Student: One methionine on the tail assembly chaperone lies against both contacting helices of our minibinder. Here are the sequences.

Target: MGTVRKITPKQDVDLWDQFCSEALGDEYVKPEPYVIPLNPPIEVPIPESIEERIDLQERIEAVMEAAENSEDKVTLVDSMKLVLGVMIEGEDIDRLWDAVKGKPQQVFEKIFNDVMERISPKKPGVGGDDVPGGSVGSSD

Starting binder: SRREKMKRFLEKVRRTFVEQNPNASEADVDRFLAVFVNMADFLGVDVIPEVRRELLRALARLR

Predicted starting complex, target first:
């Protein structure tokens, strides 16, 4: 027995869905996760919604505050691991550490910077080459 | 304030770095701070504008 199709709710529900679709455009693509190519891969999700971004900001702020309040010294590596641990949870953050701890620090820095760049509000189109007309930056 | 929290966090990390790397060059310190530029942007905090500009240029040269 499949779904019984009920009479759809009022037109204003459809209008909102249409508005959101139009605001995003047909070319909108959900941000791709940043993939760390371990086996299995670690996929770092990129916040899409306003709520997801605020939650992530608050969680990062919380680990910064905890590290600042601690009596322990906090190295650059500790800082990166702390912050990435907000986004990469459970055994995956430990797998990442095991993979990078034997490499030059620049490897871990690249992963951290790539993740932070992906979540940053810097628009890919601000100086980008994918918008016709070449004047994208003037629309801020 | 988030700005103050981030400044204190970065100063703690910077201080630890300098203590453990007393021979670190100014470029090493700048590269350290560049790691946090995108995080600062994500948090909406303008902490170190001049270092941000320099390290974005350095990252562009590496790519």
């Amino acid at each position: 027995m499949g779904t019984v199709r009920k009479i759809t709710p009022k037109q204003d529900v459809d209008l909102w869905d249409q508005f959101c679709s139009e605001a995003l455009g047909d070319e909108y693509v959900k941000p791709e996760p940043y993939v760390i190519p371990l086996n299995p891969p670690i996929e770092v999700p990129i916040p899409e919604s306003i709520e997801e971004r605020i939650d992530l900001q608050e969680r990062i702020e919380a680990v910064m505050e905890a590290a600042e309040n601690s009596e322990d010294k906090v190295t650059l590596v500790d800082s990166m691991k702390l912050v990435l641990g907000v986004m990469i949870e459970g055994e995956d953050i430990d797998r990442l550490w095991d993979a990078v701890k034997g490499k030059p620090q620049q490897v871990f820095e690249k992963i951290f910077n790539d993740v932070m760049e992906r979540i940053s509000p810097k628009k890919p189109g601000v100086g980008g080459d994918d918008v016709p007309g070449g004047s994208v930056g003037s629309s801020d | 304030s988030r700005r103050e929290k981030m400044k204190r966090f970065l100063e703690k990390v910077r201080r630890t770095f300098v203590e453990q790397n007393p021979n670190a060059s100014e470029a090493d310190v700048d590269r350290f701070l560049a790691v946090f530029v995108n995080m600062a942007d994500f948090l909406g905090v303008d902490v170190i504008p001049e270092v941000r500009r320099e390290l974005l240029r350095a990252l562009a040269r590496l790519r």

Tutor: That is the target's M64. All structures and outcomes here are computed, so experiments might disagree. Each step edits the parent, the best binder so far, and the partners we name for a binder residue belong to the target.

Student: Binder K12 hydrogen-bonds to the backbone of A67, E68, S70 and D72, while V35 touches L76, M80 and F112. Will K12->F with V35->K engage the target more strongly?

Tutor: No, far less strongly in the prediction, and no reliable pose emerges. Lost hydrogen bonds or a charge among greasy side chains could each be responsible.

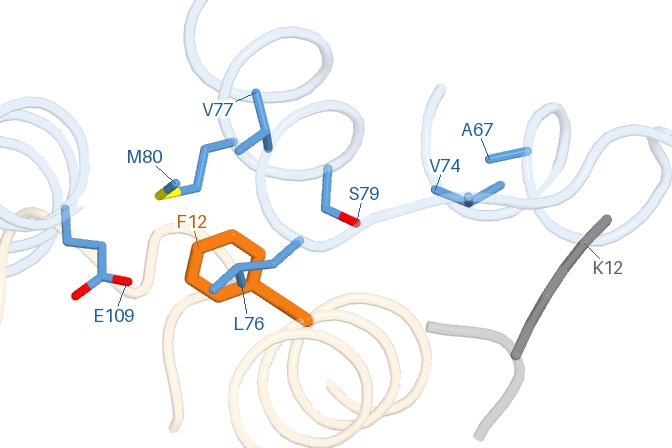
K12->F overlaid on the parent's pose near A67 and V74, with the old side chain gray, the new orange and target residues blue. Dashes in these pictures mark polar contacts in a single prediction; the discussion ignores those that don't recur across predictions.

Student: K5 forms salt bridges with E61 and E65. How does K5->R alter the interaction?

Tutor: The predicted interaction is essentially unaltered. Arginine bridges only to E65, but keeping the positive charge seems sufficient. The parent stays.

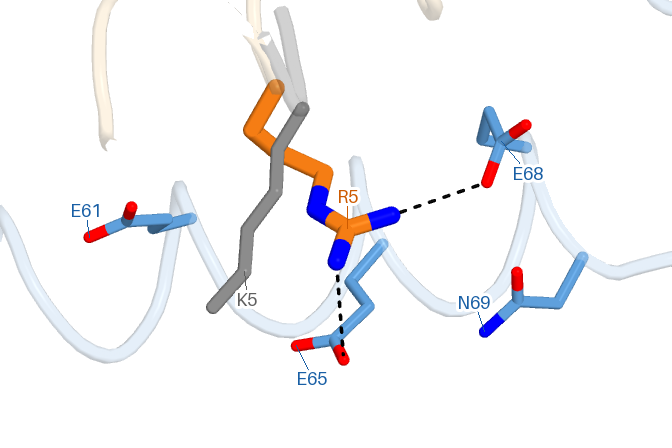
K5->R with target E61 and E65.

Student: R31 pairs with E109. Is R31->K neutral?

Tutor: Yes, computed to be about neutral, so it isn't kept. Lysine finds no lasting partner, suggesting that this bridge contributes little.

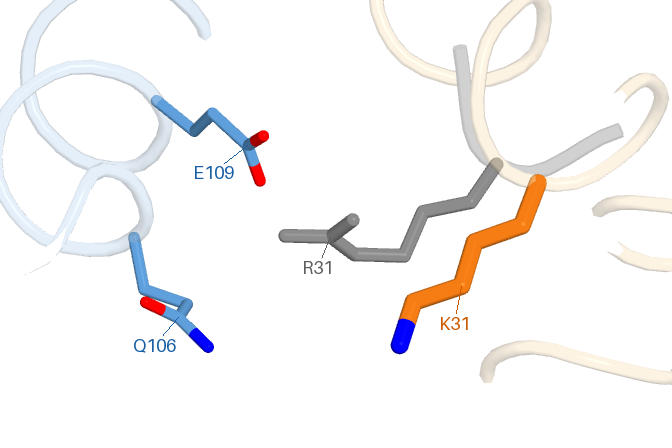
R31->K with target Q106 and E109.

Student: Back to K5, beside E61 and E65. Is K5->F likely to be stickier?

Tutor: No, it is predicted to be less sticky. The ring rests against M64, E65 and E68, but apparently cannot make up for the salt bridges.

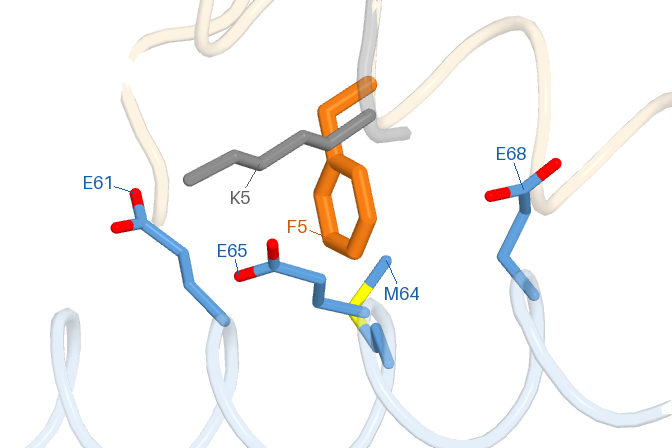
K5->F with target E61, M64, E65 and E68.

Student: F42 nestles among R53, L56, Q57, I60 and I119. Will F42->M, with K5->E at that glutamate pair, strengthen engagement?

Tutor: No, modelled engagement is much weaker, without a dependable pose. Charge repulsion and loss of the ring are both plausible causes.

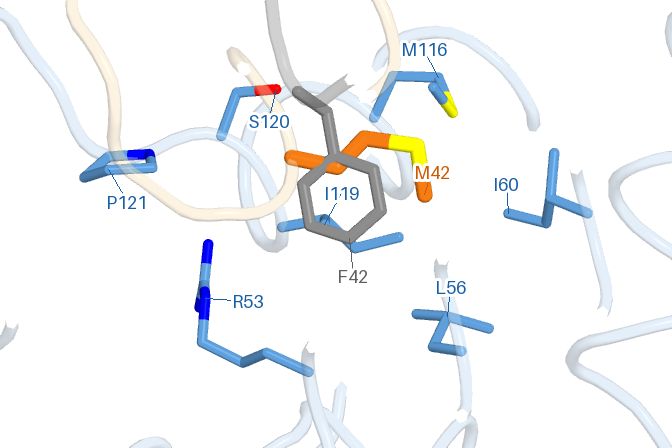
F42->M with target L56, I60 and I119.

Student: E11 has no steady partner, and A34 only grazes N113. What do E11->L and A34->R do?

Tutor: They greatly enhance the predicted interaction, and this becomes the parent. L11 still has no partner and R34 still just brushes N113, so their contacts don't explain it. A more positive binder may suit this acidic target, but neither edit can be credited alone.

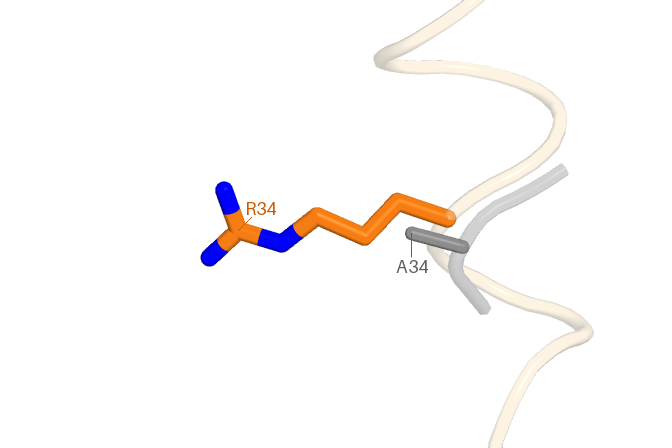
A34->R, with no target residue near enough to draw.

Student: F9 touches M64, A67 and S79; T16 touches T75 and hydrogen-bonds to V74's backbone. Is F9->Y with T16->G neutral?

Tutor: No, it is computed to be detrimental. Y9 adds a hydrogen bond to S79, but G16 loses hold of the loop. Glycine may also loosen the helix, though either edit could be the cause.

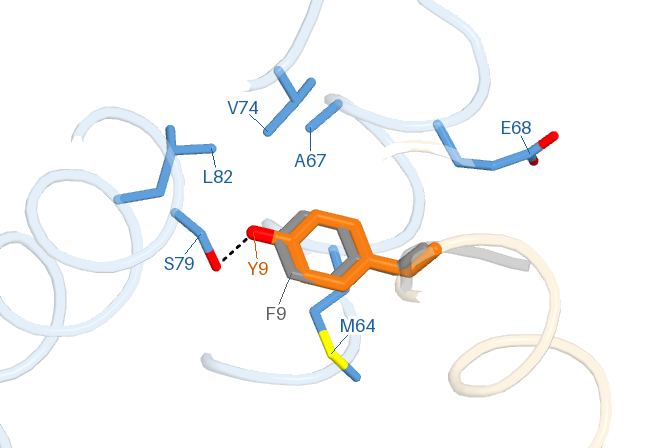
F9->Y with target M64, A67, V74 and S79.

Student: E19 pairs with K73, and F32 leans on L76. Are E19->V and F32->Y likely to add stickiness?

Tutor: No, expect a far less sticky binder. V19 loses the salt bridge, while Y32 still meets L76. The missing bridge may matter, or the new hydroxyl may be poorly accommodated.

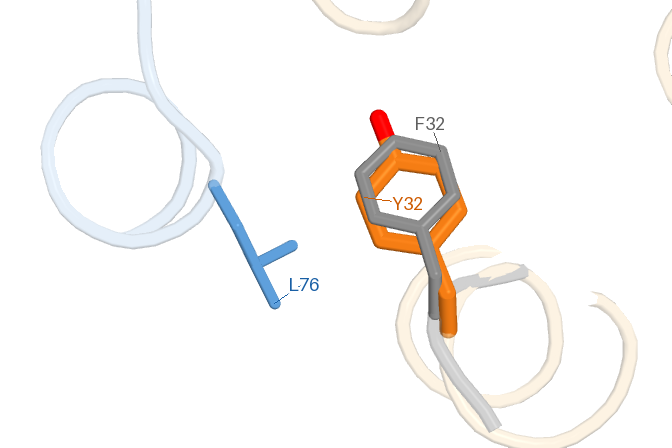
F32->Y with target L76.

Student: K12 bonds to the backbone from A67 to D72. Will K12->Y alone engage more strongly?

Tutor: No, the prediction is much weaker. Tyrosine bonds to E71's backbone instead. Lysine's charged tip probably caps the end of the target helix, satisfying several carbonyls as one hydroxyl cannot.

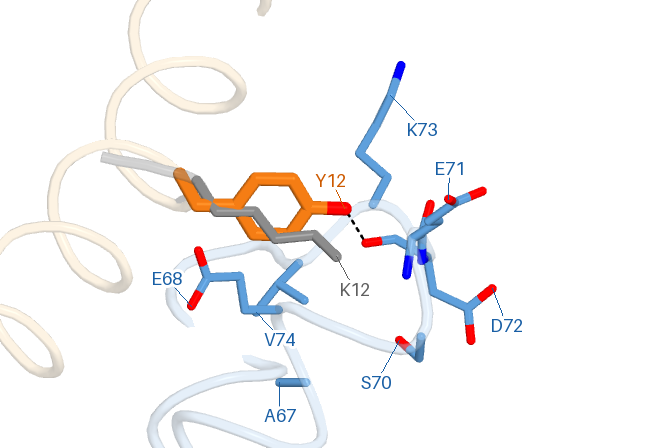
K12->Y with target A67, E68, S70, E71 and D72.

Student: M6 touches M64, and M39 touches M64, V83 and M116. How do M6->L and M39->R affect things?

Tutor: The modelled interaction is sharply diminished, with no trustworthy pose. I suspect arginine's charge in that hydrophobic patch, although leucine's part is unresolved.

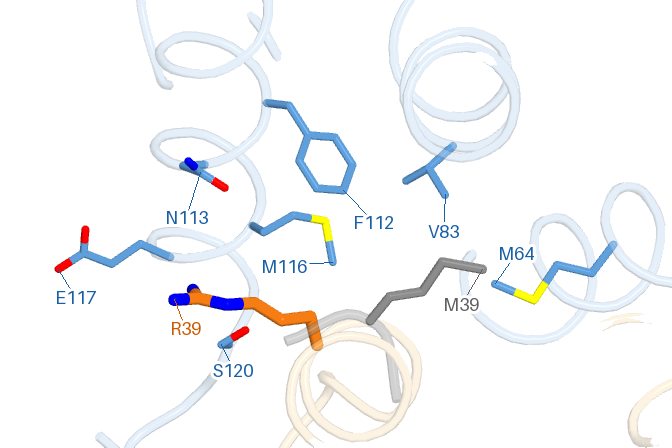
M39->R with target M64, V83, F112 and M116.

Student: R2 bonds to Q57 and E61, and F42 sits by L56, Q57 and I60. Is R2->F with F42->W neutral?

Tutor: No, it is predicted to hurt. F2 touches E61 without a salt bridge. W42 reaches M116 but loses R53 and Q57, while binder F36 leaves L76 and S79. Lost polar bonds or extra bulk could explain it.

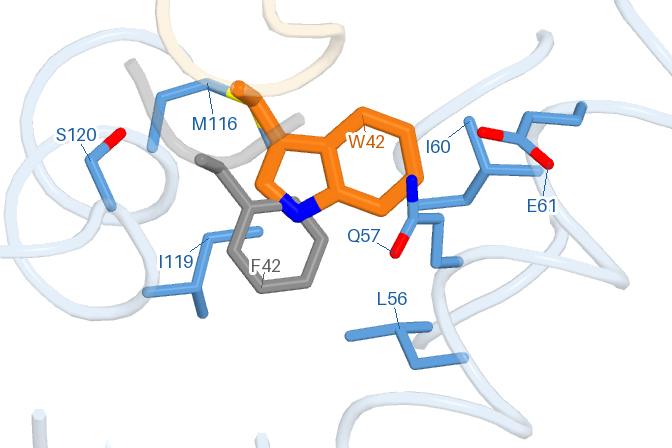
F42->W with target L56, I60, M116 and I119.

Student: Is K5->E alone, giving up the bridges to E61 and E65, likely to be stickier?

Tutor: No, far less sticky by the prediction. E5 finds no partner and the pose shifts, presumably through repulsion. That fits arginine being tolerated and phenylalanine costing less. It also means the earlier pairing says little about F42->M.

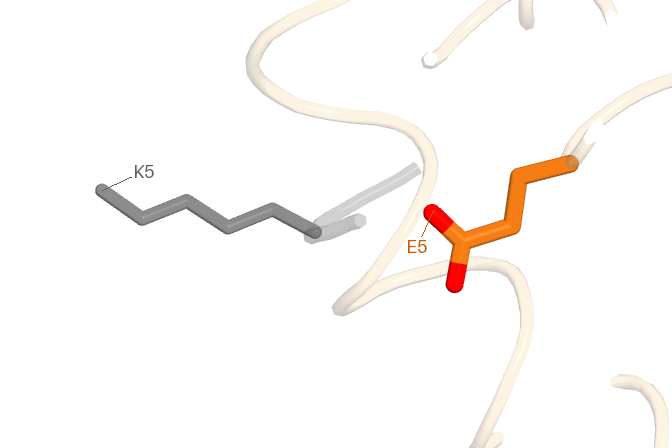
K5->E with the old binder overlaid on the new pose and no target residue near enough to draw.

Student: Will K12->W, replacing the lysine that bonds to the backbone around E68, engage more strongly?

Tutor: No, computed engagement falls steeply. Tryptophan lies against E68 and S79 without those hydrogen bonds, and binder V13 loses V74. As with tyrosine, a ring seems a poor substitute for the amine.

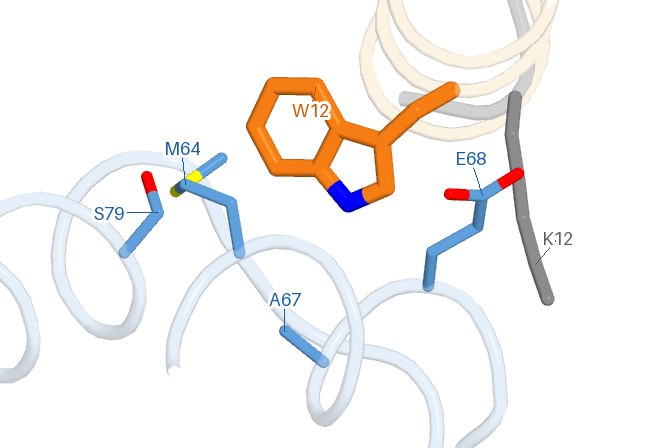
K12->W with target M64, A67, E68 and S79.

Student: F32 rests on L76. What does F32->L do to the interaction?

Tutor: It enhances it in the prediction, and joins L11 and R34 in the parent. Leucine keeps L76, while binder V13 gains L76 and F9 gains V74. The smaller side chain may let the first helix settle closer, which tyrosine would not.

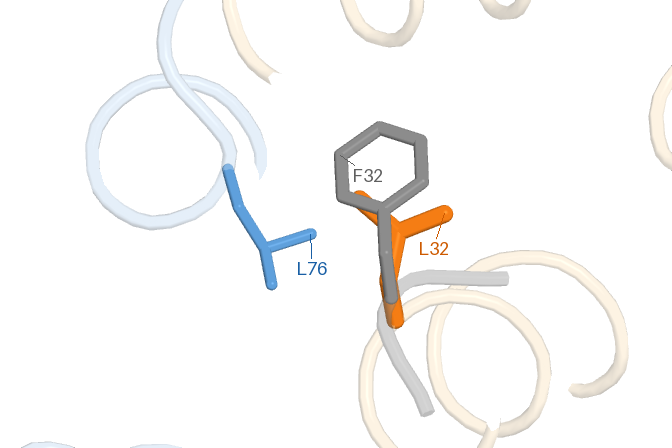
F32->L with target L76.

Student: N38 now hydrogen-bonds to N113 and E117, and M39 touches M64, S79 and F112. Is N38->Q with M39->F neutral?

Tutor: No, it is predicted to be very detrimental. F39 touches more hydrophobic residues, but Q38 loses N113, and binder R34 loses N113 and the bridge it has in this parent to E117. Either larger side chain might disturb that polar network.

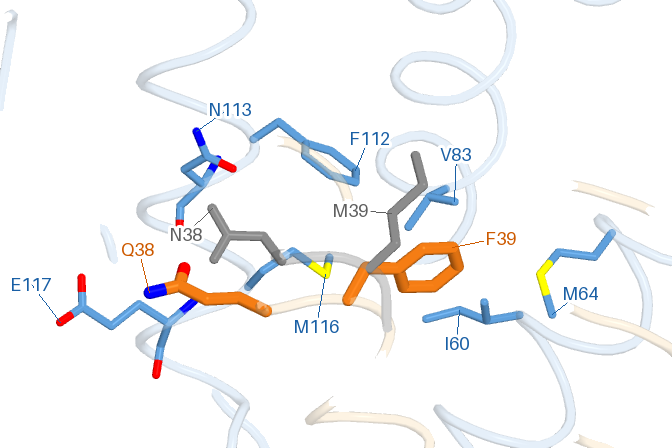
M39->F and N38->Q with target M64, F112, N113 and E117.

Student: F9 sits among M64, A67, V74, S79 and L82, and V13 touches V74 and L76. Are F9->H and V13->M likely to be stickier?

Tutor: No, the expected stickiness drops greatly. H9 loses V74, S79 and L82, M13 moves to S79, and binder K12 loses its bond to A67. Together they seem to unseat the hydrophobic cluster.

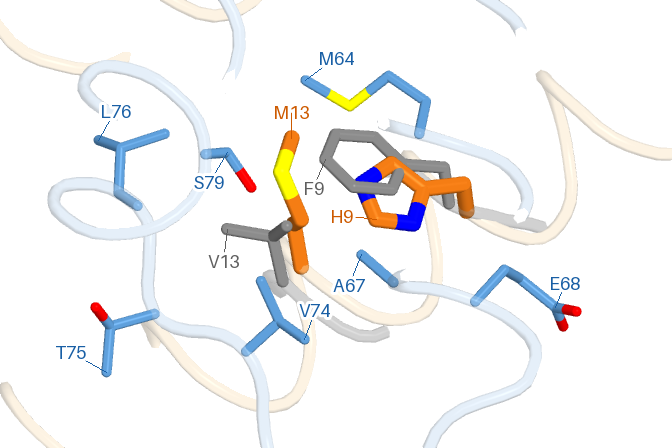
F9->H and V13->M with target A67, V74, L76 and S79.

Student: Will V13->A alone, at that contact with V74 and L76, strengthen engagement?

Tutor: No, predicted engagement is far weaker, and no convincing pose remains. Alanine is probably too short to fill the space.

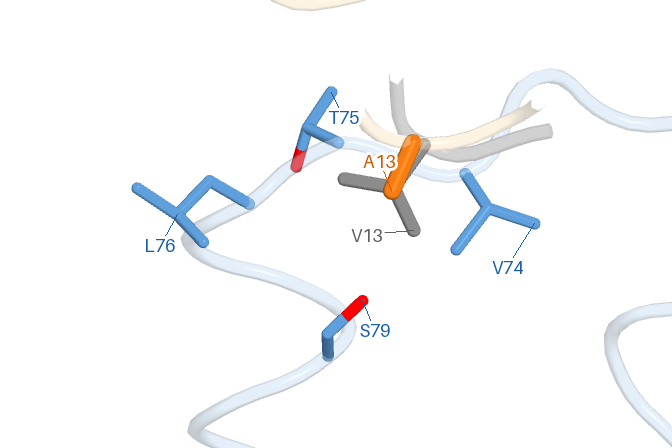
V13->A with target V74 and L76.

Student: How about V13->L beside V74 and L76, with M39->Y beside M64, S79 and F112?

Tutor: The computed interaction is greatly diminished. L13 adds S79 and Y39 hydrogen-bonds to S79 and M80, yet binder F42 loses L56. Crowding at either position may outweigh the new contacts.

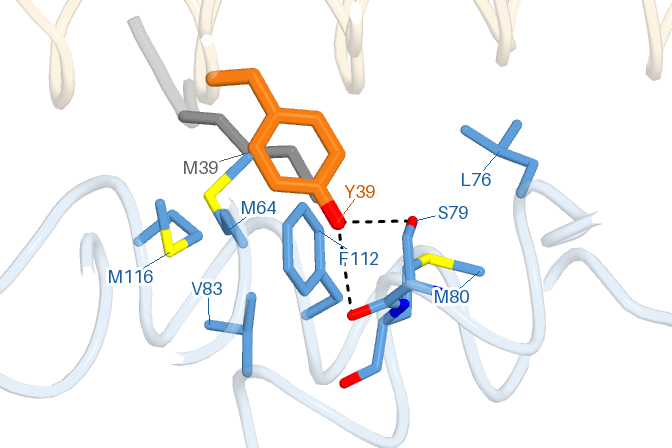
M39->Y with target M64, S79, M80 and F112.

Student: Which design is best overall?

Tutor: The one carrying E11->L, A34->R and F32->L. It is predicted to bind far better than the start, with a confidently modelled interface.

Final binder: SRREKMKRFLLKVRRTFVEQNPNASEADVDRLLRVFVNMADFLGVDVIPEVRRELLRALARLR

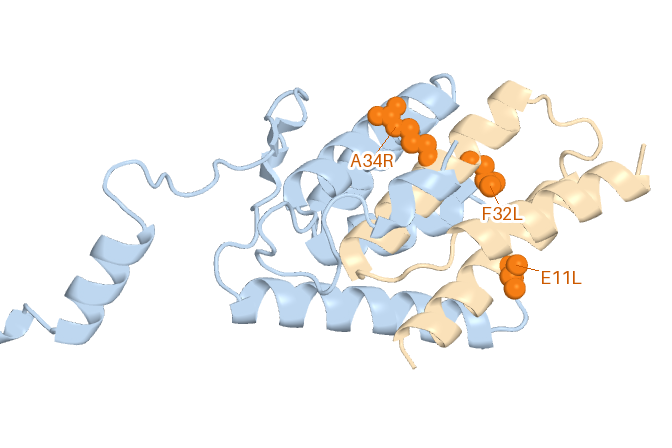
The final complex, with target pale blue, binder pale orange and changed side chains as orange spheres.

Student: So what does this target want?

Tutor: The predictions favor lysine at binder position 12 for the backbone around target E68, a positive charge at 5 facing E61 and E65, and valine at 13 with leucine at 32 against L76. They also favor L11 and R34 together, for uncertain reasons, while the bridge from 31 looks dispensable.

Binder F9, V35, M39 and F42 cover the hydrophobic surface, with R2, T16, E19 and N38 making polar contacts around it. These look worth keeping, though they were changed only in paired edits. The predictions disfavor rings at 12, a ring or acid at 5, alanine at 13 and, less certainly, charge or added bulk at 39.